Student: The target is a four helix bundle protein from Bacteroidota: MERMLRHNFKNLRIWQKSMDLVDLIYAYTDDLPIEERYNLISQINRSVCSVPSNIAEGSGKRTSLHFGEFLTTALTSSFELDTQLLICKRRCYGSSKKLEECLELLAEVQKMIFAFREYILNNEIRTQNLNS

The starting minibinder is: SEELEEAREDLLIIVAEGVALYPLGLKSENPEERAKEAFDDAVEMIDEYKPKLSPKLAKKIEELQEKYGEKDPEKLLKAVVEALKSA

Modelled complex:
């Protein structure tokens, strides 16, 4: 993957892993019952896409507080996704192997986003030095 | 200049992420491999960004890379974060 300096969010591992999660989720939802196309499939795909989207948007904010707010939104989108996948599990939808891979990567992504958010909020890495 | 400040801030975010995520690698089923991946990614970005930083800051970072290198990757990343924050 070629890294571009002007697109710093693409260099973040939390973004890269959440994009990997999008790929796994679509591979899983492609095999779900057609009856769910405009219900669970649509909701799951929207929820997972919101995760990297909020990471990217937050990375453009000038303060750690604003960045942290978008990371929180990415986490809450991931909680929505988590619930939707567990609904699929209870209904025995799709490949159980693919579902477990999605749940495993989702948990990893959640831990990574949480750890990064806590770090940037506690360490004020987006400084206001330009104002002094 | 604004370009120098943007590069410093960009690298700061990338390296700070490395610091935040490094301990998670140590707790994985493959701790050495995961921690090394986080370190290698951060070093690659440090090297890519150095030409875009002020000469003073770039030299400071090179000194930190020589001091810690692969011997203590978490300390290297933390020291680079502090250098970038205080620049």

Tutor: Every structure and change in binding discussed here is a computed prediction, with nothing measured in the lab.

Student: What do the binder mutations E17Q and Y49N do?

Tutor: They are predicted to be tolerated, with no real change, so the starting design remains the current lead. In helix 1, Gln17 copies Glu17, lying against the target's Leu12, Arg13 and Phe116 and hydrogen bonding to the backbone of Arg13 and Ile14. This suggests the charge is dispensable. In helix 2, Asn49 gives up only a faint contact with target Asn11.

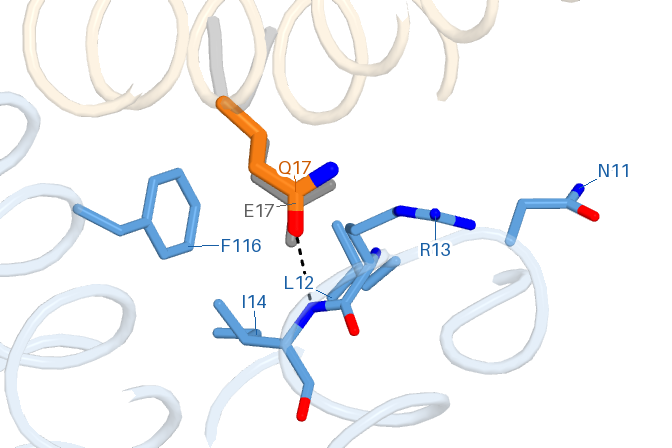
E17Q beside target Asn11, Leu12, Arg13, Ile14 and Phe116, with the old side chain gray, the new one orange and target residues blue. Here and below, any dashes link polar atoms that lie close in one sampled model; the description keeps to bonds found in a majority of the models.

Student: What about I14T with A38R?

Tutor: The pair is computed to be neutral and is not kept. On helix 1, Ile14 rests against target Asn11, whereas the smaller Thr14 only grazes Asn11 and Leu12. On helix 2, Arg38 forms a salt bridge with target Glu108 where alanine had no lasting contact. A loss and a gain may cancel.

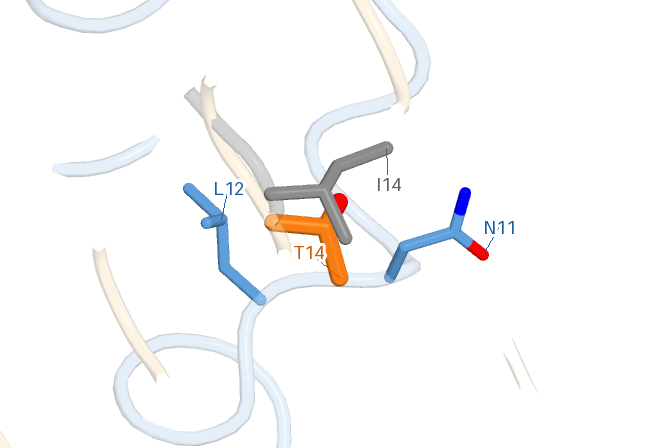
I14T with target Asn11 and Leu12.

Student: And A20E together with M45Y?

Tutor: This is expected to be a much weaker binder. Ala20, in helix 1, nestles against the target's Phe116 and Tyr119. Glu20 touches Ala115 and Tyr119 but loses Phe116, and the binder shifts. On helix 2, Tyr45 keeps methionine's contact with target Asn11 and adds hydrogen bonds to Asn11 and Gln16. A charge on the aromatic patch is the likelier problem, though neither mutation is tested alone.

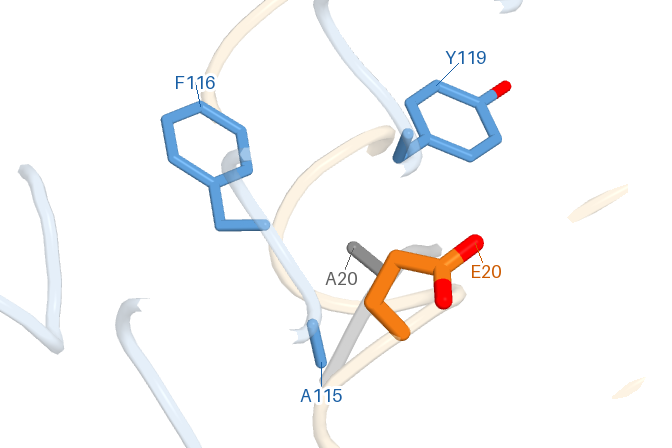
A20E near target Ala115, Phe116 and Tyr119.

Student: How does A20V with Y49R fare?

Tutor: It is predicted to be tolerated, with no gain, so the current lead stands. Val20, still small and nonpolar, keeps target Phe116 and Tyr119 and also reaches Ala115. Arg49 merely brushes target Asn11, as tyrosine did.

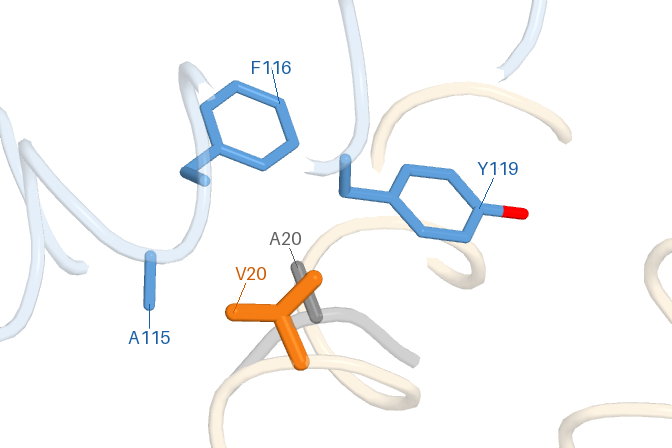
A20V near target Ala115, Phe116 and Tyr119.

Student: Suppose the step is V19W plus A20W.

Tutor: That is computed to be strongly unfavorable. Trp19 touches target Tyr119 just as Val19 did, but Trp20 holds only Tyr119 and loses Phe116. These bulky rings probably keep helix 1 from settling close to the target.

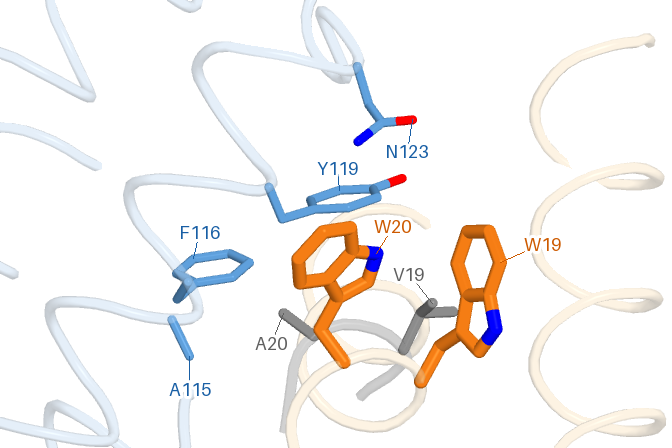
A20W and V19W with target Ala115, Phe116, Tyr119 and Asn123.

Student: What happens with E17Y and A20M?

Tutor: The prediction is that they are severely damaging. The binder has no reliable placement, so there are no new contacts to read. Both mutations enlarge side chains facing target Phe116, which makes crowding a plausible cause.

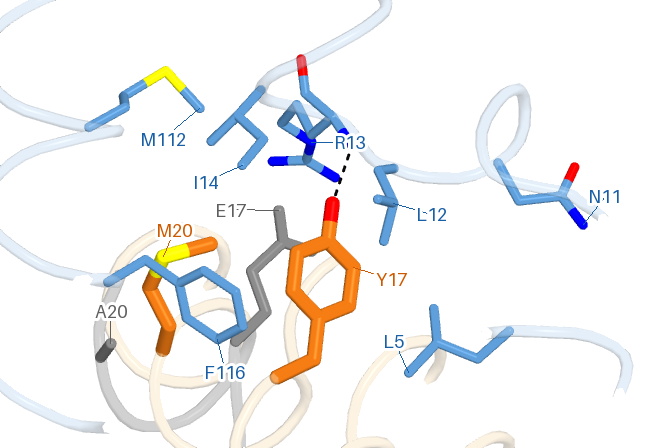
E17Y and A20M with target Leu5, Asn11, Leu12, Arg13, Ile14, Met112 and Phe116.

Student: And E9Q with E17D?

Tutor: A weaker binder is expected. Gln9, in helix 1, skims target Leu5 and Arg126, where Glu9 had no stable contact. Asp17 keeps the hydrogen bond to target Arg13's backbone but loses the one to Ile14, and no longer lies against Arg13. Aspartate is one carbon shorter than glutamate and seems to fall short.

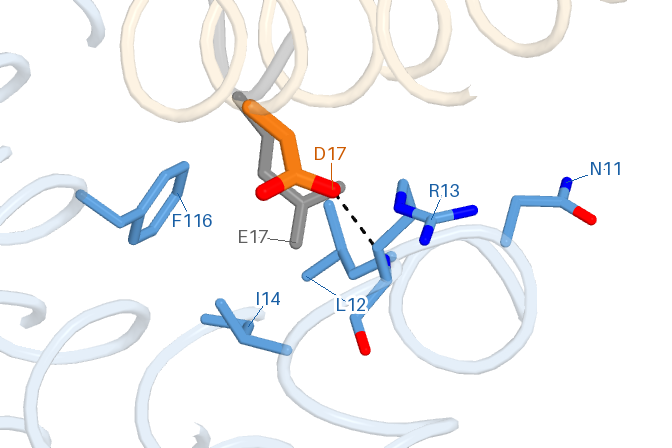
E17D among target Asn11, Leu12, Arg13, Ile14 and Phe116.

Student: What comes of pairing E17Y with Y49F?

Tutor: The pair is computed to be highly unfavorable, and the contacts don't explain it well. Tyr17 retains glutamate's partners and backbone hydrogen bonds, and also leans on target Ile14. Phe49 and the binder's Met45 both lose touch with target Asn11. Since other changes at 49 are tolerated, the ring at 17 is the likelier cause.

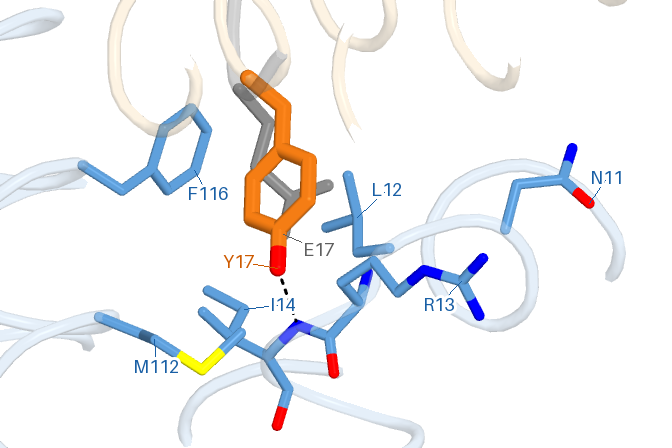
E17Y among target Asn11, Leu12, Arg13, Ile14, Met112 and Phe116.

Student: How about I13E and E17D?

Tutor: They are predicted to be very damaging, and no dependable complex emerges. In the current lead, Ile13 of helix 1 sits among the target's Leu12, Phe67, Ile125 and Arg126. Glutamate would put a charge into that largely greasy site, possibly compounding the short reach of Asp17.

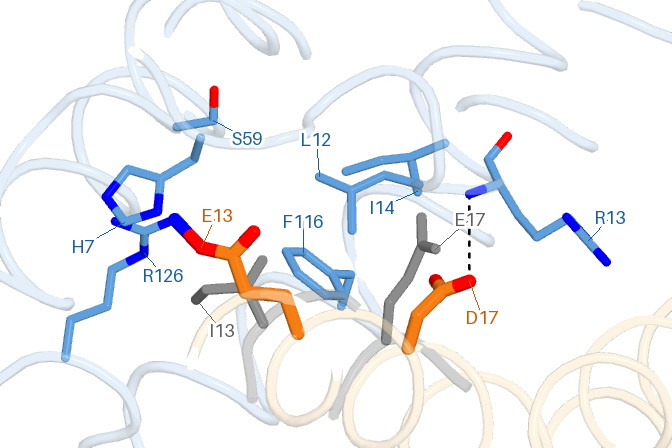
E17D and I13E with target His7, Leu12, Arg13, Ile14, Ser59, Phe116 and Arg126.

Student: What do L12K and R34H give?

Tutor: They are predicted to be advantageous, and this design becomes the current lead. Lys12, in helix 1, preserves leucine's contact with target Ile125 and adds hydrogen bonds to that residue's backbone and to Thr127. Lysine's carbon chain and polar tip can serve both roles along this loop. His34, in helix 2, loses arginine's salt bridge with target Glu108, while binder Glu37 gains one with target Arg13. Lys12 looks like the helpful change, but it isn't isolated.

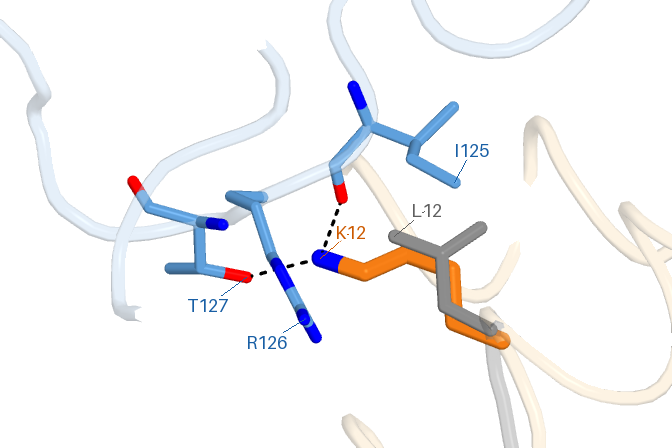
L12K beside target Ile125, Arg126 and Thr127.

Student: On that design, what about E17D with Y49R?

Tutor: Expect a far weaker binder. Asp17 again misses the hydrogen bond to target Ile14's backbone, while Arg49 grazes target Asn8 and Asn11 like the tyrosine before it. Y49R was tolerated earlier, so suspicion falls on the aspartate.

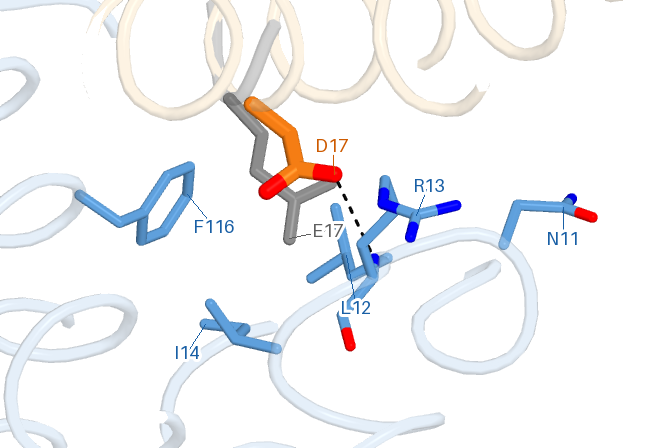
E17D with target Asn11, Leu12, Arg13, Ile14 and Phe116.

Student: And P23R with H34K?

Tutor: This step is computed to be favorable, and both mutations join the current lead. Lys34 restores the salt bridge with target Glu108 that histidine lacked. Arg23 makes glancing contact with target Tyr119, where proline had no steady partner, and its neighbor Leu24 now meets target Ala115. Removing a proline may also steady helix 1, so either mutation could contribute.

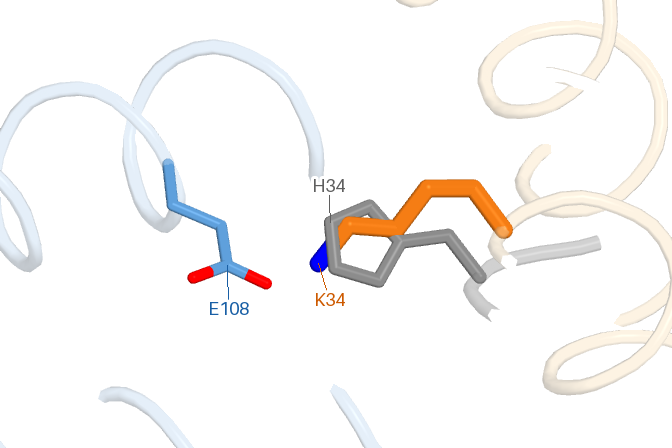
H34K with target Glu108.

Student: What is the result of A20R and Y49I?

Tutor: They are predicted to be heavily damaging, leaving the binder without a trustworthy position. In the current lead, Ala20 fits against target Ala115, Phe116 and Tyr119, probably too snugly for a long, charged arginine. Tyr49 now touches target Leu5 and hydrogen bonds to Asn11, a bond isoleucine's side chain cannot make.

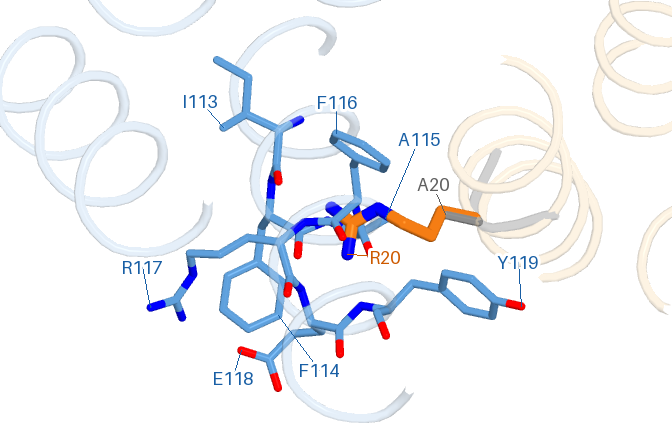
A20R, laid onto the earlier design's pose, with target Ile113 through Tyr119.

Student: What about D10T and I13M?

Tutor: Predicted binding is about unchanged, so neither is carried forward. On helix 1, Thr10 keeps aspartate's contact with target Asn8 but drops Leu5. Met13 trades target Ile125 and Arg126 for Asn8, Leu12 and Phe67. That site appears to accept more than one hydrophobic shape.

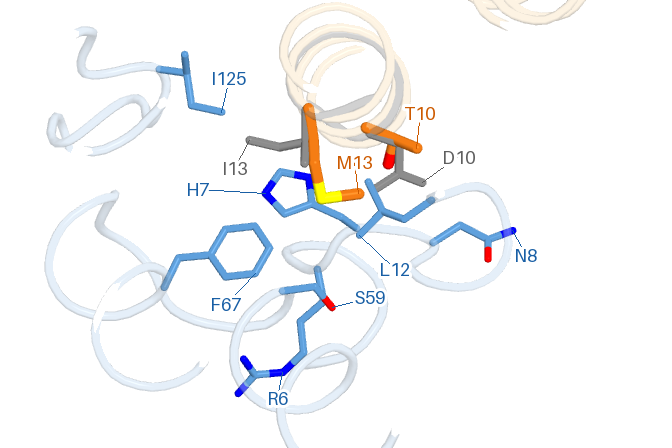
I13M and D10T with target Arg6, His7, Asn8, Leu12, Ser59, Phe67 and Ile125.

Student: How does K12Q with A20E turn out?

Tutor: It is computed to be sharply unfavorable. Gln12 loses lysine's hydrogen bond to the backbone of target Ile125 and only skims Glu124 and Ile125. Glu20 again loses target Phe116, and the binder's Val19 and Leu24 let go of target Tyr119 and Ala115, respectively. Both mutations may loosen helix 1.

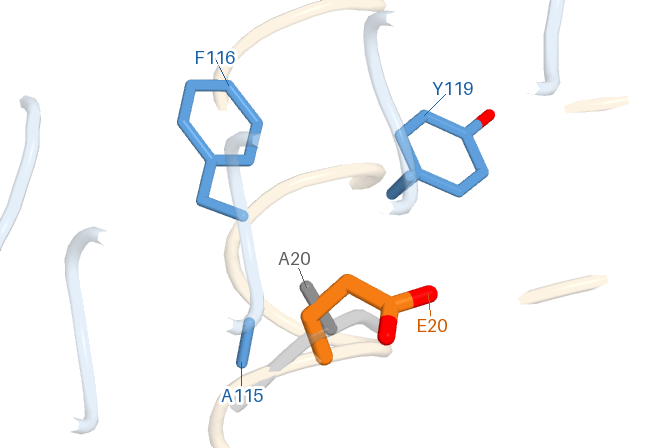
A20E beside target Ala115, Phe116 and Tyr119.

Student: And I14L with D41Y?

Tutor: A stronger binder is expected, and it takes over as the current lead. Leu14 extends isoleucine's contact with target Asn11 to Leu12. On helix 2, Tyr41 gives up aspartate's salt bridge with target Arg13, but lies against Asn11 and Arg13 and hydrogen bonds to Asn11's backbone and to Gln16. A ring with a polar tip seems to suit this surface, though the two mutations' shares are unknown.

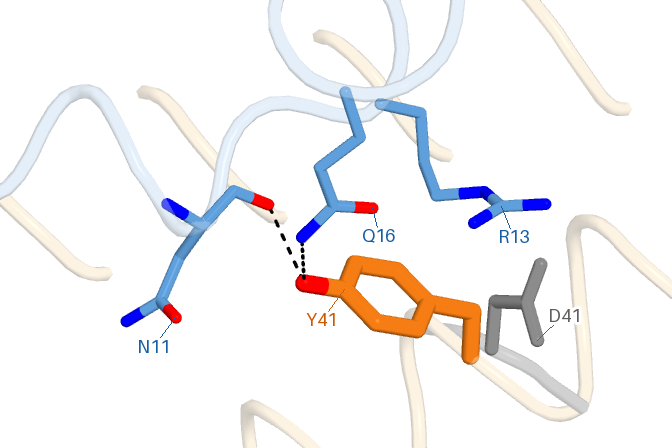
D41Y with target Asn11, Arg13 and Gln16.

Student: What do A20W and L21I do?

Tutor: They are predicted to be badly damaging. Ile21, in helix 1, keeps leucine's contacts with target Arg13 and Met112, but Trp20 loses Phe116. Binder Val19 also parts from target Tyr119, and binder Leu24 from target Lys111 and Ala115, as though tryptophan props the helix away.

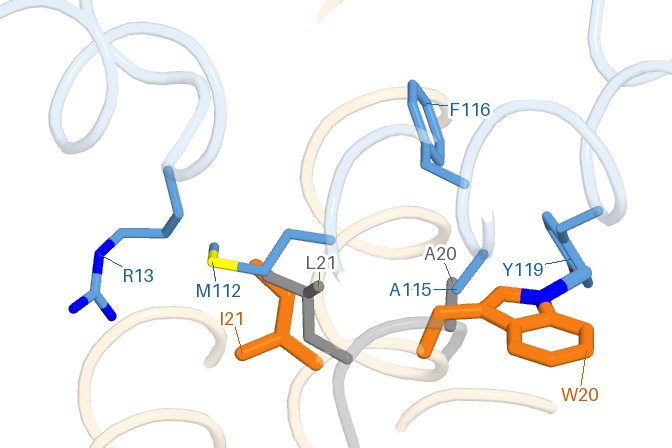
A20W and L21I with target Arg13, Met112, Ala115, Phe116 and Tyr119.

Student: And E17D with E37D?

Tutor: That is expected to be a much weaker binder. Asp37, on helix 2, keeps glutamate's salt bridge with target Arg13. Asp17 no longer lies against Arg13 and once more lacks the bond to target Ile14's backbone, which again points to insufficient reach.

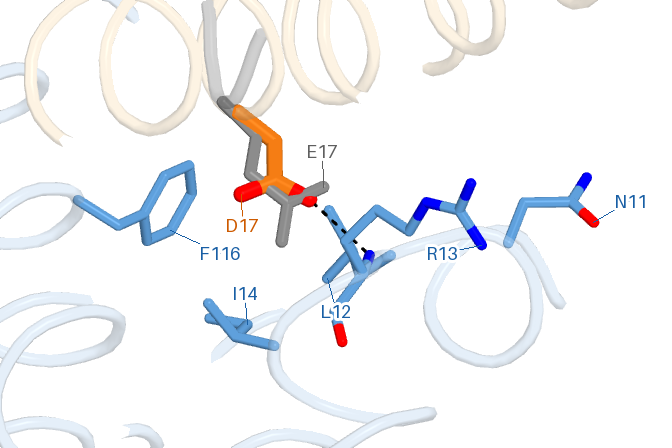
E17D near target Asn11, Leu12, Arg13, Ile14 and Phe116.

Student: Which design is best overall?

Tutor: The one carrying L12K, I14L, P23R, R34K and D41Y. It is expected to be a far stronger binder than the start, and its interface is confidently predicted: SEELEEAREDLKILVAEGVALYRLGLKSENPEEKAKEAFDYAVEMIDEYKPKLSPKLAKKIEELQEKYGEKDPEKLLKAVVEALKSA

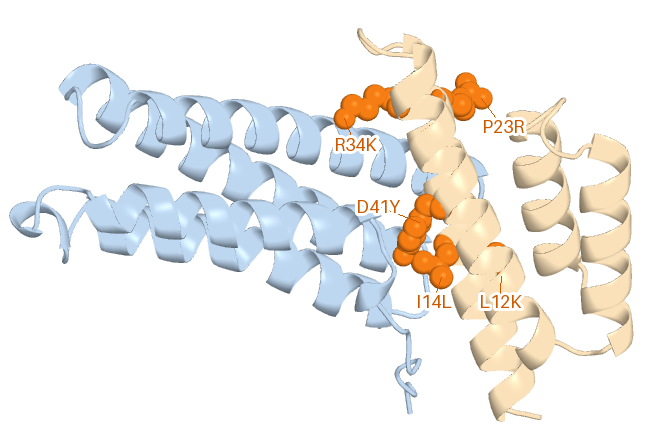
The whole final complex, with the target pale blue, the binder pale orange and side chains that differ from the start as orange spheres.

Student: So what does this target want from a binder?

Tutor: The predictions favor an interface carried by helix 1, though paired mutations make each position's role an inference. Position 20 needs a small nonpolar side chain, alanine or valine, against target Ala115, Phe116 and Tyr119. Position 17 needs glutamate or glutamine, long enough to hydrogen bond to the backbone of target Arg13 and Ile14. Position 13 suits a hydrophobic residue near target Phe67, and leucines at 21 and 24 cover target Met112.

Around that core, the favored design has Lys12 bonding to target Ile125's backbone, Leu14 against target Asn11 and Leu12, and arginine in place of Pro23. From helix 2, Tyr41 meets target Asn11, Arg13 and Gln16, while Lys34 and Glu37 pair with target Glu108 and Arg13, respectively.

The predictions argue against bulk or charge at 20, against aspartate or tyrosine at 17 and, more tentatively, against a negative charge at 13.